Researcher: How does a nanobody grip a helix that mixes acidic side chains with small hydrophobic ones? That is the problem at this site on a zinc-binding protein.

The target sequence is: MSTTEKPSGTPETALFVCFGGMSNVGTLTGLAGLEVMKQLGRQKACIFCLGGLPTQAPTVLKATEGAQHIITVDGCSINCARKLVEAAGFTPDRSLTLVTDCEIPKKSSFDFTEEDVQKVVRAILEALEEIEADKAAEAQTAP

The starting nanobody is: QVQLQESGGGLVQAGGSLRLSCAASGNTSSILATGWYRQAPGKEREFVAAITRSGYTRYADSVKGRFTISRDNAKNTVYLQMNSLKPEDTAVYYCASGGPDYWGQGTQVTVSS

In silico complex, binder last:
């Protein structure tokens, strides 16, 4: 019997989103992060459990160690996701702060449009694209 | 899964031009960047150029100013415009994507003196 395919391994890119839904920009990190995960598939990019870093959850730490790349997405300049990733001993390949990088003003939880969601989705996708372009430029052999 | 197919190779005189195409099929929505690589006989495969889905580009120093990479998103196709070709550009050219995890079969470019 040779037809059953085994599950994929650790996602290539770990997305850590602040998802601080007290503000629109925090809400957008979660919504856009999820949309990226849906578009690319979880093996390519997956939202990881941010709370697993300060709690030192073994499964989160091990998965984060195994990910090839890390992107943090924070709504505001407090940069909680970035700070938590760095405090756990990891270095993000890219960090986004929506108020500055997407120029979305901070407002209440649901004060955003579908255009705002797509703007953040594009920003996350562009960060991933830059990571892949960097890898392409560094590759020296082919299979 | 993604499939890549190169085309546009051929024989050209030094100083001439060629345009290579890389057509993608399959799960093309997962493609974030596409690169061109080349391998001359007896040499290691080397990076030539890359373009992201949003249009950001990278070039090897040896081809800057002579080669231009571009994309047509509607056709899922990436192009490599090669101008001012030299005999040292003779190689099999491959397109690749996904880190790269996916490779085309290659197209021969031969530049005669």

Modeller: It has to pair up polar groups while fitting closely over the nonpolar surface. The site centres on the target's helical stretch from Leu125 to Ala137, with Leu40 and Lys44 nearby and a tail beyond. Numbering runs sequentially along each chain, with no antibody scheme. All structures and binding effects here are computed, not measured. Each mutant is compared with the template, the best design so far.

Researcher: What does Arg53Ser do in CDR2?

Modeller: It is expected to hurt. Arg53 lies against the target's Glu129 in a salt bridge, and the mutant has no reliable placement. Serine lacks both the charge and the reach, which may be why.

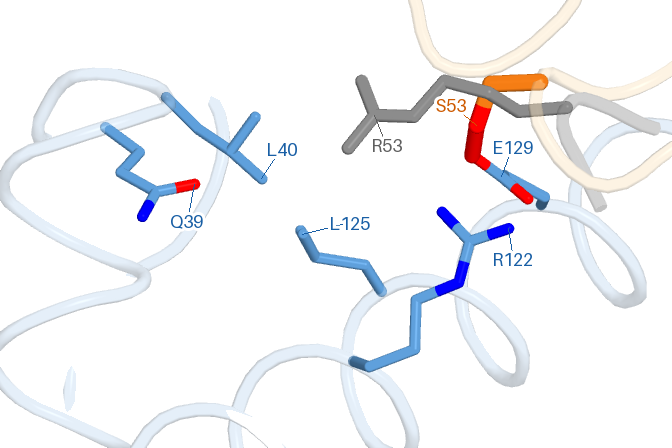
Arg53Ser near target Leu125 and Glu129, with the old side chain gray, the new one orange and target residues blue. Here and below, any dashes link polar atoms that lie close in one sampled model; the description keeps to bonds found in a majority of the models.

Researcher: And Leu32Phe, in CDR1?

Modeller: That mutant is predicted to bind worse. Leu32 nestles among the target's Leu40, Leu128, Glu129 and Glu132. With phenylalanine the docking becomes uncertain, so a rigid ring may not fit where branched leucine does.

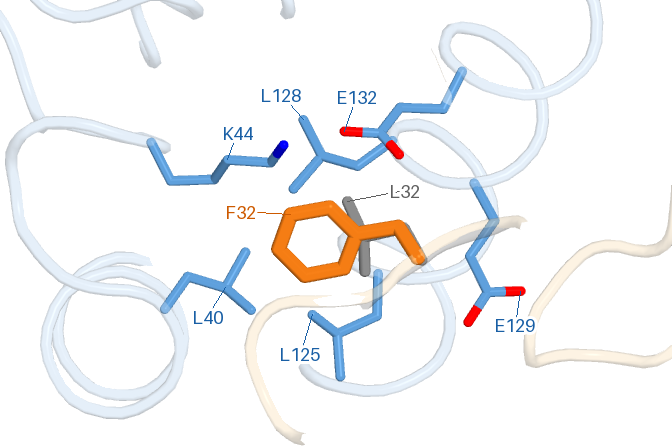
Leu32Phe laid onto the earlier pose, with target Leu40, Leu128, Glu129 and Glu132.

Researcher: What about Leu32Tyr/Arg53Asn?

Modeller: Worse binding is predicted, with no dependable pose. The pair puts a ring into the leucine's niche and removes the charge facing the target's Glu129. Either could be responsible.

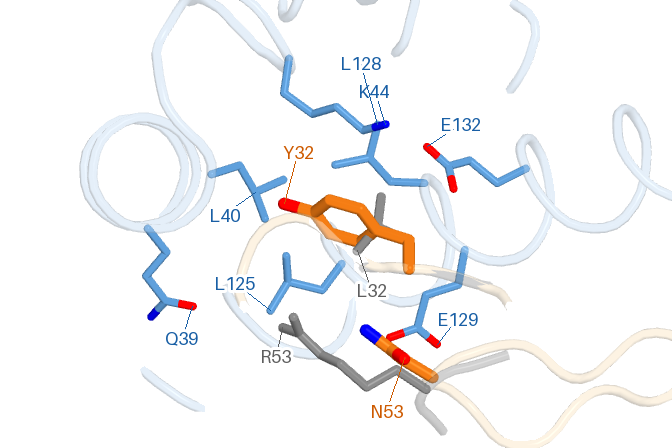
Leu32Tyr/Arg53Asn laid onto the earlier pose, with target Leu40, Leu128 and Glu129.

Researcher: How does Thr52Asp fare in CDR2?

Modeller: I expect it to hurt. Thr52 rests on the target's Glu129, so aspartate would bring like charges together. Repulsion is plausible, though the mutant's position is too uncertain to show it.

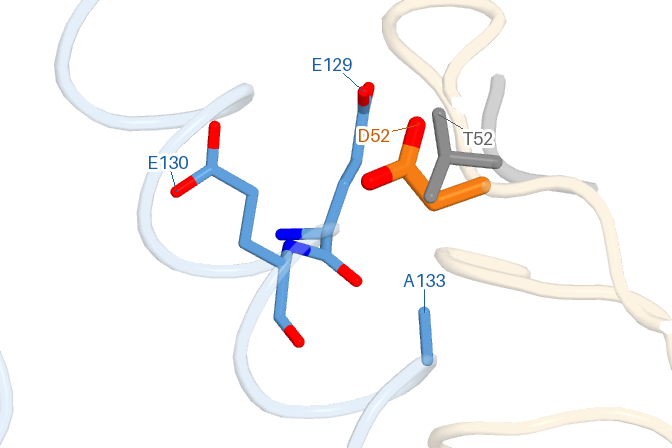
Thr52Asp laid onto the earlier pose, with target Glu129, Glu130 and Ala133.

Researcher: And Ser54Leu, in the same loop?

Modeller: It is predicted to bind worse. Ser54 hydrogen-bonds to the target's Glu129 through both backbone and side chain. Leucine offers that carboxylate bulk and no hydroxyl, which probably explains why the mutant finds no clear seat.

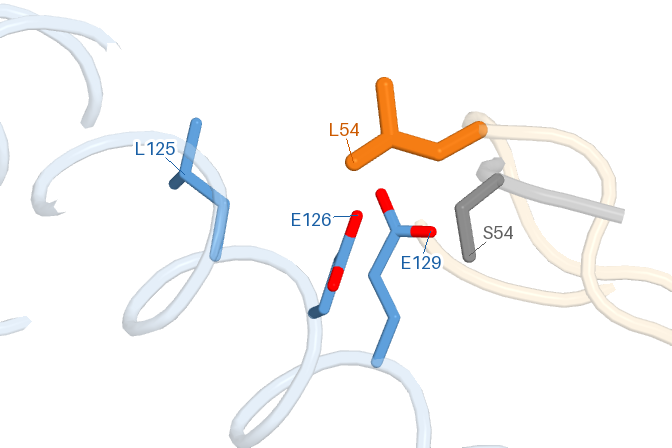
Ser54Leu with target Leu125, Glu126 and Glu129.

Researcher: What happens with Arg58Tyr, also in CDR2?

Modeller: This is expected to hurt too, so the starting design remains the template. Arg58 forms a salt bridge with the target's Asp134, while the mutant's pose is unresolved. Either the lost charge or the ring's shape could matter.

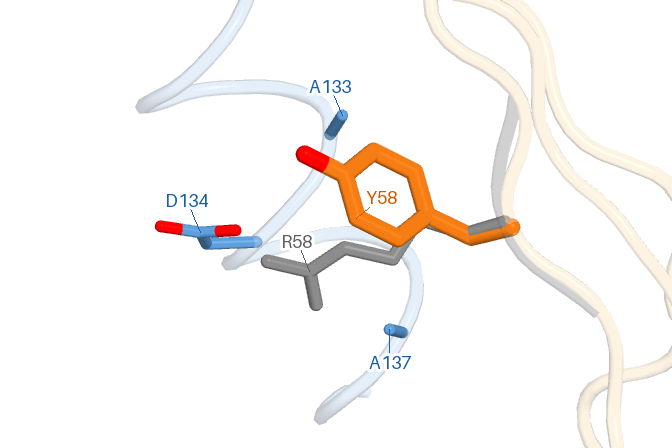
Arg58Tyr laid onto the earlier pose, with target Ala133, Asp134 and Ala137.

Researcher: What about Ser29Tyr/Ser30Ile in CDR1?

Modeller: The pair is predicted to bind better and becomes the template. Ser29 only grazes the target's Gln39 and Leu40, whereas Tyr29 lies against Leu40. Position 30 stays in faint contact with the target's Leu40 and Lys44, and the binder's Tyr37 loses touch with target Ala139. Covering the leucine may supply the gain, but neither mutation appears alone, so neither can take the credit.

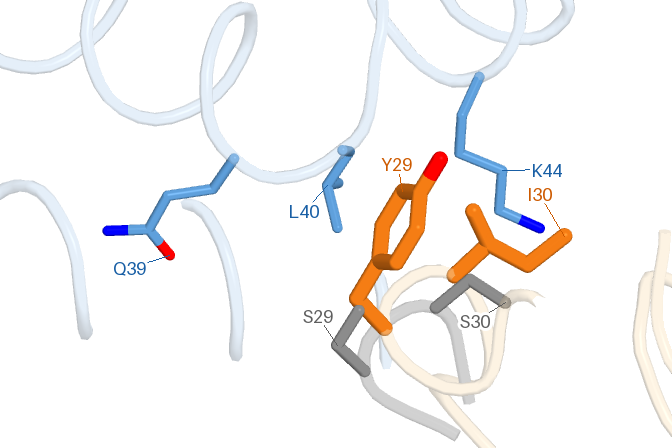
Ser29Tyr/Ser30Ile with target Gln39, Leu40 and Lys44.

Researcher: What does Gly99Val do in CDR3?

Modeller: Predicted binding is about the same, and the template stays. Gly99 brushes the target's Glu132 and Lys135, while valine reaches its Glu12. A nonpolar side chain presumably gains little by touching an acid.

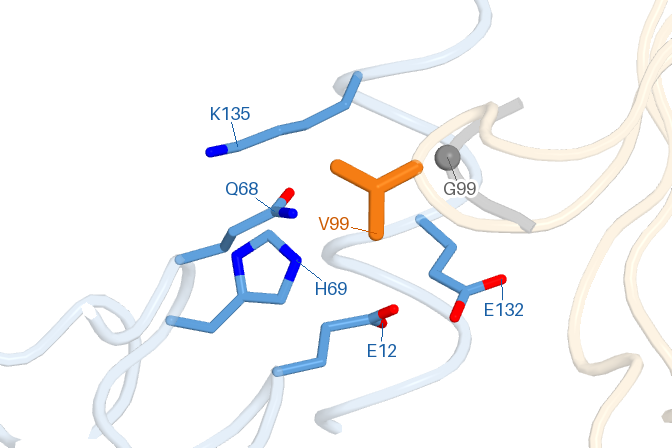
Gly99Val with target Glu12, Glu132 and Lys135.

Researcher: And Arg58Leu?

Modeller: It is expected to make little difference, so arginine stays. Leucine gives up the salt bridge to the target's Asp134 and the contact with Ala137, and settles on Ala133. Hydrophobic contact may compensate, so the charge looks dispensable in this template. Tyrosine's trouble may be its shape, although that comparison uses a different template.

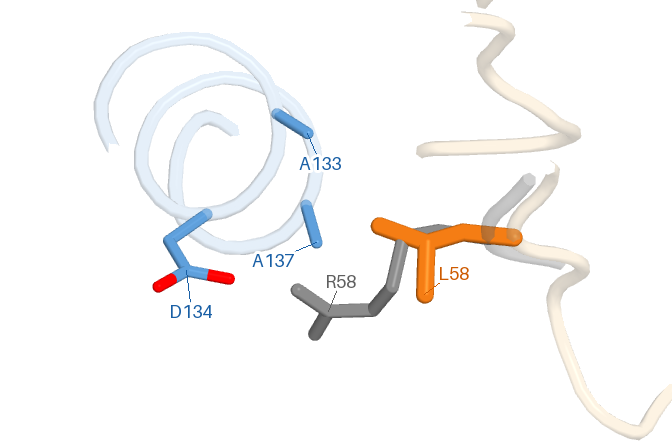
Arg58Leu with target Ala133, Asp134 and Ala137.

Researcher: How does Ile30Ser/Leu32Tyr compare?

Modeller: It is predicted to bind far worse, with no trustworthy pose. Ile30 only skims the target, whereas Leu32 fills its niche and now also touches target Lys44. I suspect the ring, given the Leu32Phe result, but the return to serine could contribute.

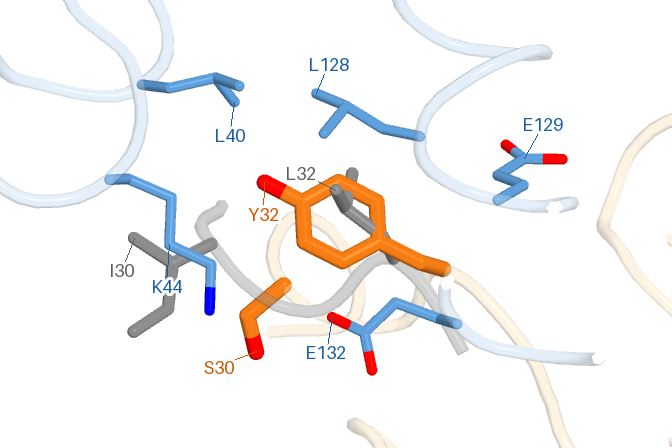
Ile30Ser/Leu32Tyr with target Leu40, Lys44, Leu128 and Glu132.

Researcher: What about Pro100Gln in CDR3?

Modeller: That is expected to help, and it joins the template. Pro100 has no lasting contact at this stage, while glutamine hydrogen-bonds to the backbone of the target's Lys135. Its amide can donate a hydrogen bond, which proline cannot. The pose also shifts, so the gain may reflect a freer loop as well.

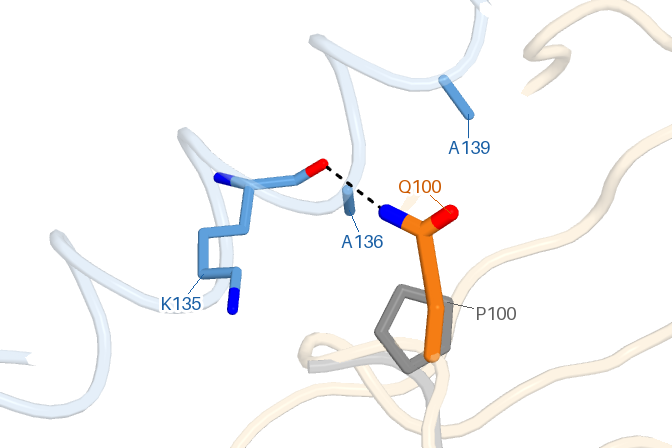
Pro100Gln with target Lys135, Ala136 and Ala139.

Researcher: And Ala33Lys in CDR1?

Modeller: The prediction is far worse binding. Ala33 sits against the target's Glu132, and the mutant cannot be placed with any certainty. Lysine complements the charge, but there is probably no room for it so close to the helix.

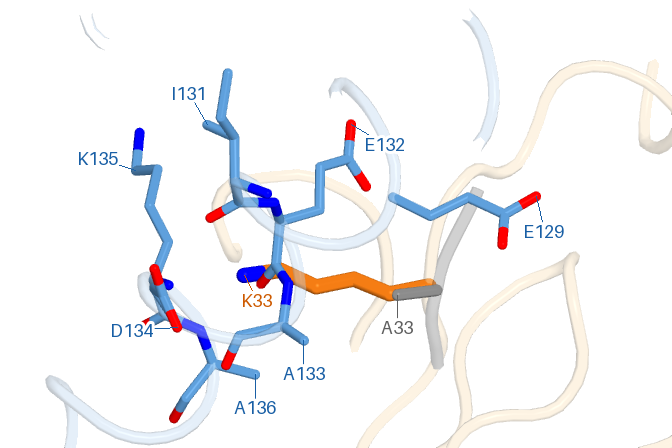
Ala33Lys laid onto the earlier pose, with target Glu129, Glu132 and Ala133.

Researcher: What does Gly98Tyr do in CDR3?

Modeller: It is expected to hurt badly. Gly98 makes a backbone-to-backbone hydrogen bond with the target's Ala136, and tyrosine leaves the docking in doubt. That close approach may depend on glycine's small size or flexibility.

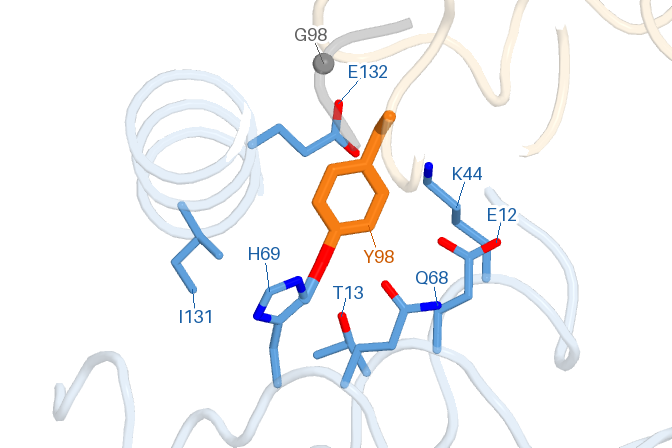
Gly98Tyr with target Glu12, Lys44, Ile131 and Glu132.

Researcher: How about Leu32Phe/Ala33Leu?

Modeller: This mutant is predicted to bind far worse, in a shifted pose. Phe32 keeps only Glu129 of the leucine's target partners, while Leu33 touches target Glu132 and Ala133. The binder's Tyr29 leaves Leu40, Tyr37 loses its hydrogen bond to Ala136, and Ser54 loses its backbone bond to Glu129. Framework residues Tyr37, Arg45 and Phe47 gain contacts with the target's tail at Gln140 and Ala142. The combined bulk seems to lever the binder out of its seat, with the tail a poor substitute.

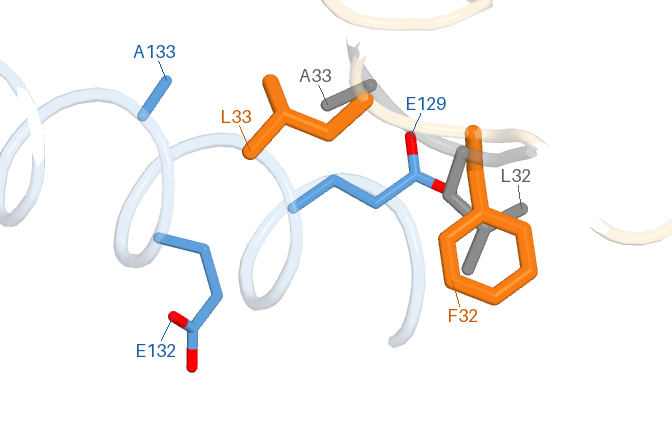
Leu32Phe/Ala33Leu with the old binder laid onto the new pose, beside target Glu129, Glu132 and Ala133.

Researcher: And Arg53Ile/Arg58Gly?

Modeller: A large loss of binding is expected, and no clear pose emerges. In this template Arg53 only brushes the target's Leu125 and Glu129, while Arg58 touches its Ala133 and pairs with Asp134. The mutant removes positive charge facing an acidic helix, and glycine offers none of leucine's compensating contact. The two effects cannot be separated.

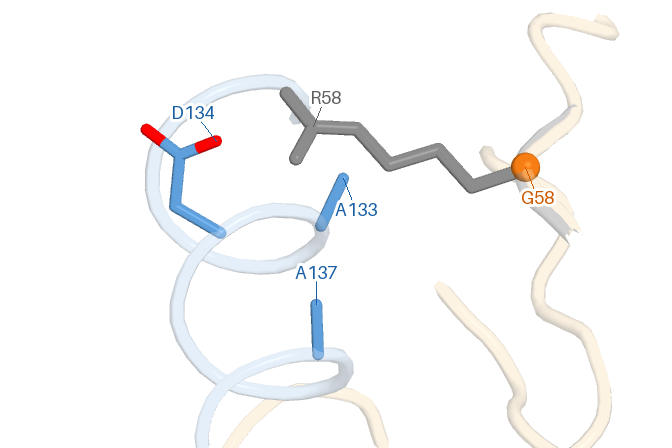
Arg58Gly, from the Arg53Ile/Arg58Gly mutant, laid onto the earlier pose with target Ala133, Asp134 and Ala137.

Researcher: What does Gly99Asn do?

Modeller: It is predicted to bind better and becomes the template. Where glycine makes only glancing contact, asparagine hydrogen-bonds to the target's Glu12 and rests against Glu132. The backbone of the binder's Ala33 also gains a hydrogen bond to Glu132. Valine reaches Glu12 too without a gain, which suggests that the polar amide matters more than filling space.

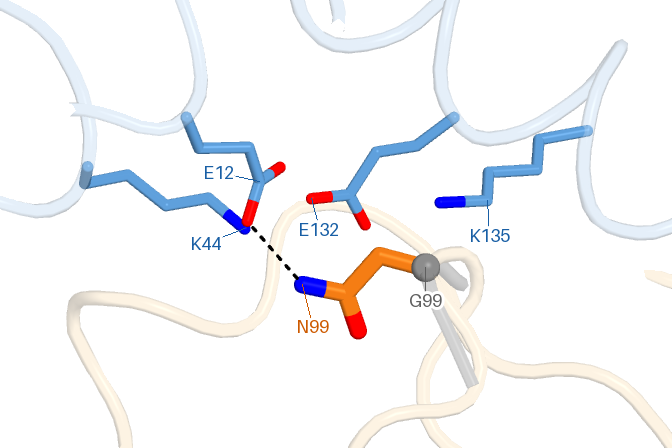
Gly99Asn with target Glu12, Glu132 and Lys135.

Researcher: Which design comes out best overall?

Modeller: The one carrying Ser29Tyr/Ser30Ile/Gly99Asn/Pro100Gln. It is predicted to bind far better than the start, and its modelled interface is well defined.

Its sequence is: QVQLQESGGGLVQAGGSLRLSCAASGNTYIILATGWYRQAPGKEREFVAAITRSGYTRYADSVKGRFTISRDNAKNTVYLQMNSLKPEDTAVYYCASGNQDYWGQGTQVTVSS

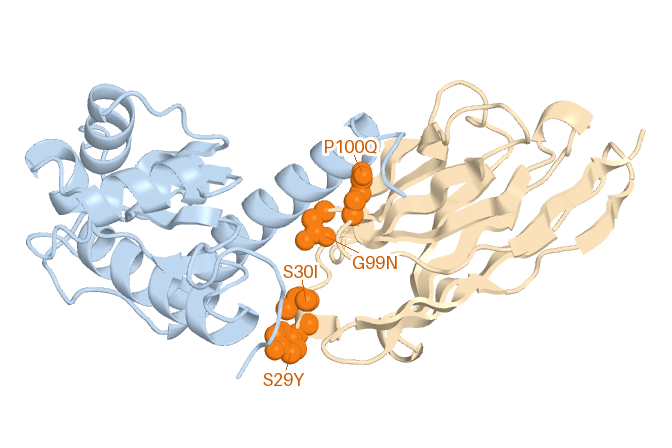
The whole final complex, with the target pale blue, the binder pale orange and the side chains that differ from the start as orange spheres.

Researcher: So what does this target want from a binder?

Modeller: The predictions favor a close fit in CDR1: leucine at 32 against the target's Leu40 and Leu128, and alanine at 33 against its Glu132. Beside them, Tyr29 and Ile30 are favored as a pair, with the ring on target Leu40 and the backbone of Ile30 bonding to target Lys44 in the final model.

In CDR2, they favor neutral Thr52, the hydroxyl of Ser54 and positive Arg53 around the target's Glu129. Position 58 takes arginine for the target's Asp134, or leucine with about the same predicted binding.

In CDR3, they favor glycine at 98 against the target's Ala136, then amides: Asn99 for its Glu12 and Gln100 for the backbone of its Lys135. Framework Tyr37, Arg45 and Phe47 hold the helix end and tail, though no mutant tests them, or the binder's Asp101, which remains close to the like-charged target Glu12.

The predictions argue against rings at binder positions 32, 58 and 98, bulk at 33 or 54, an acid at 52, and removing the arginine at 53.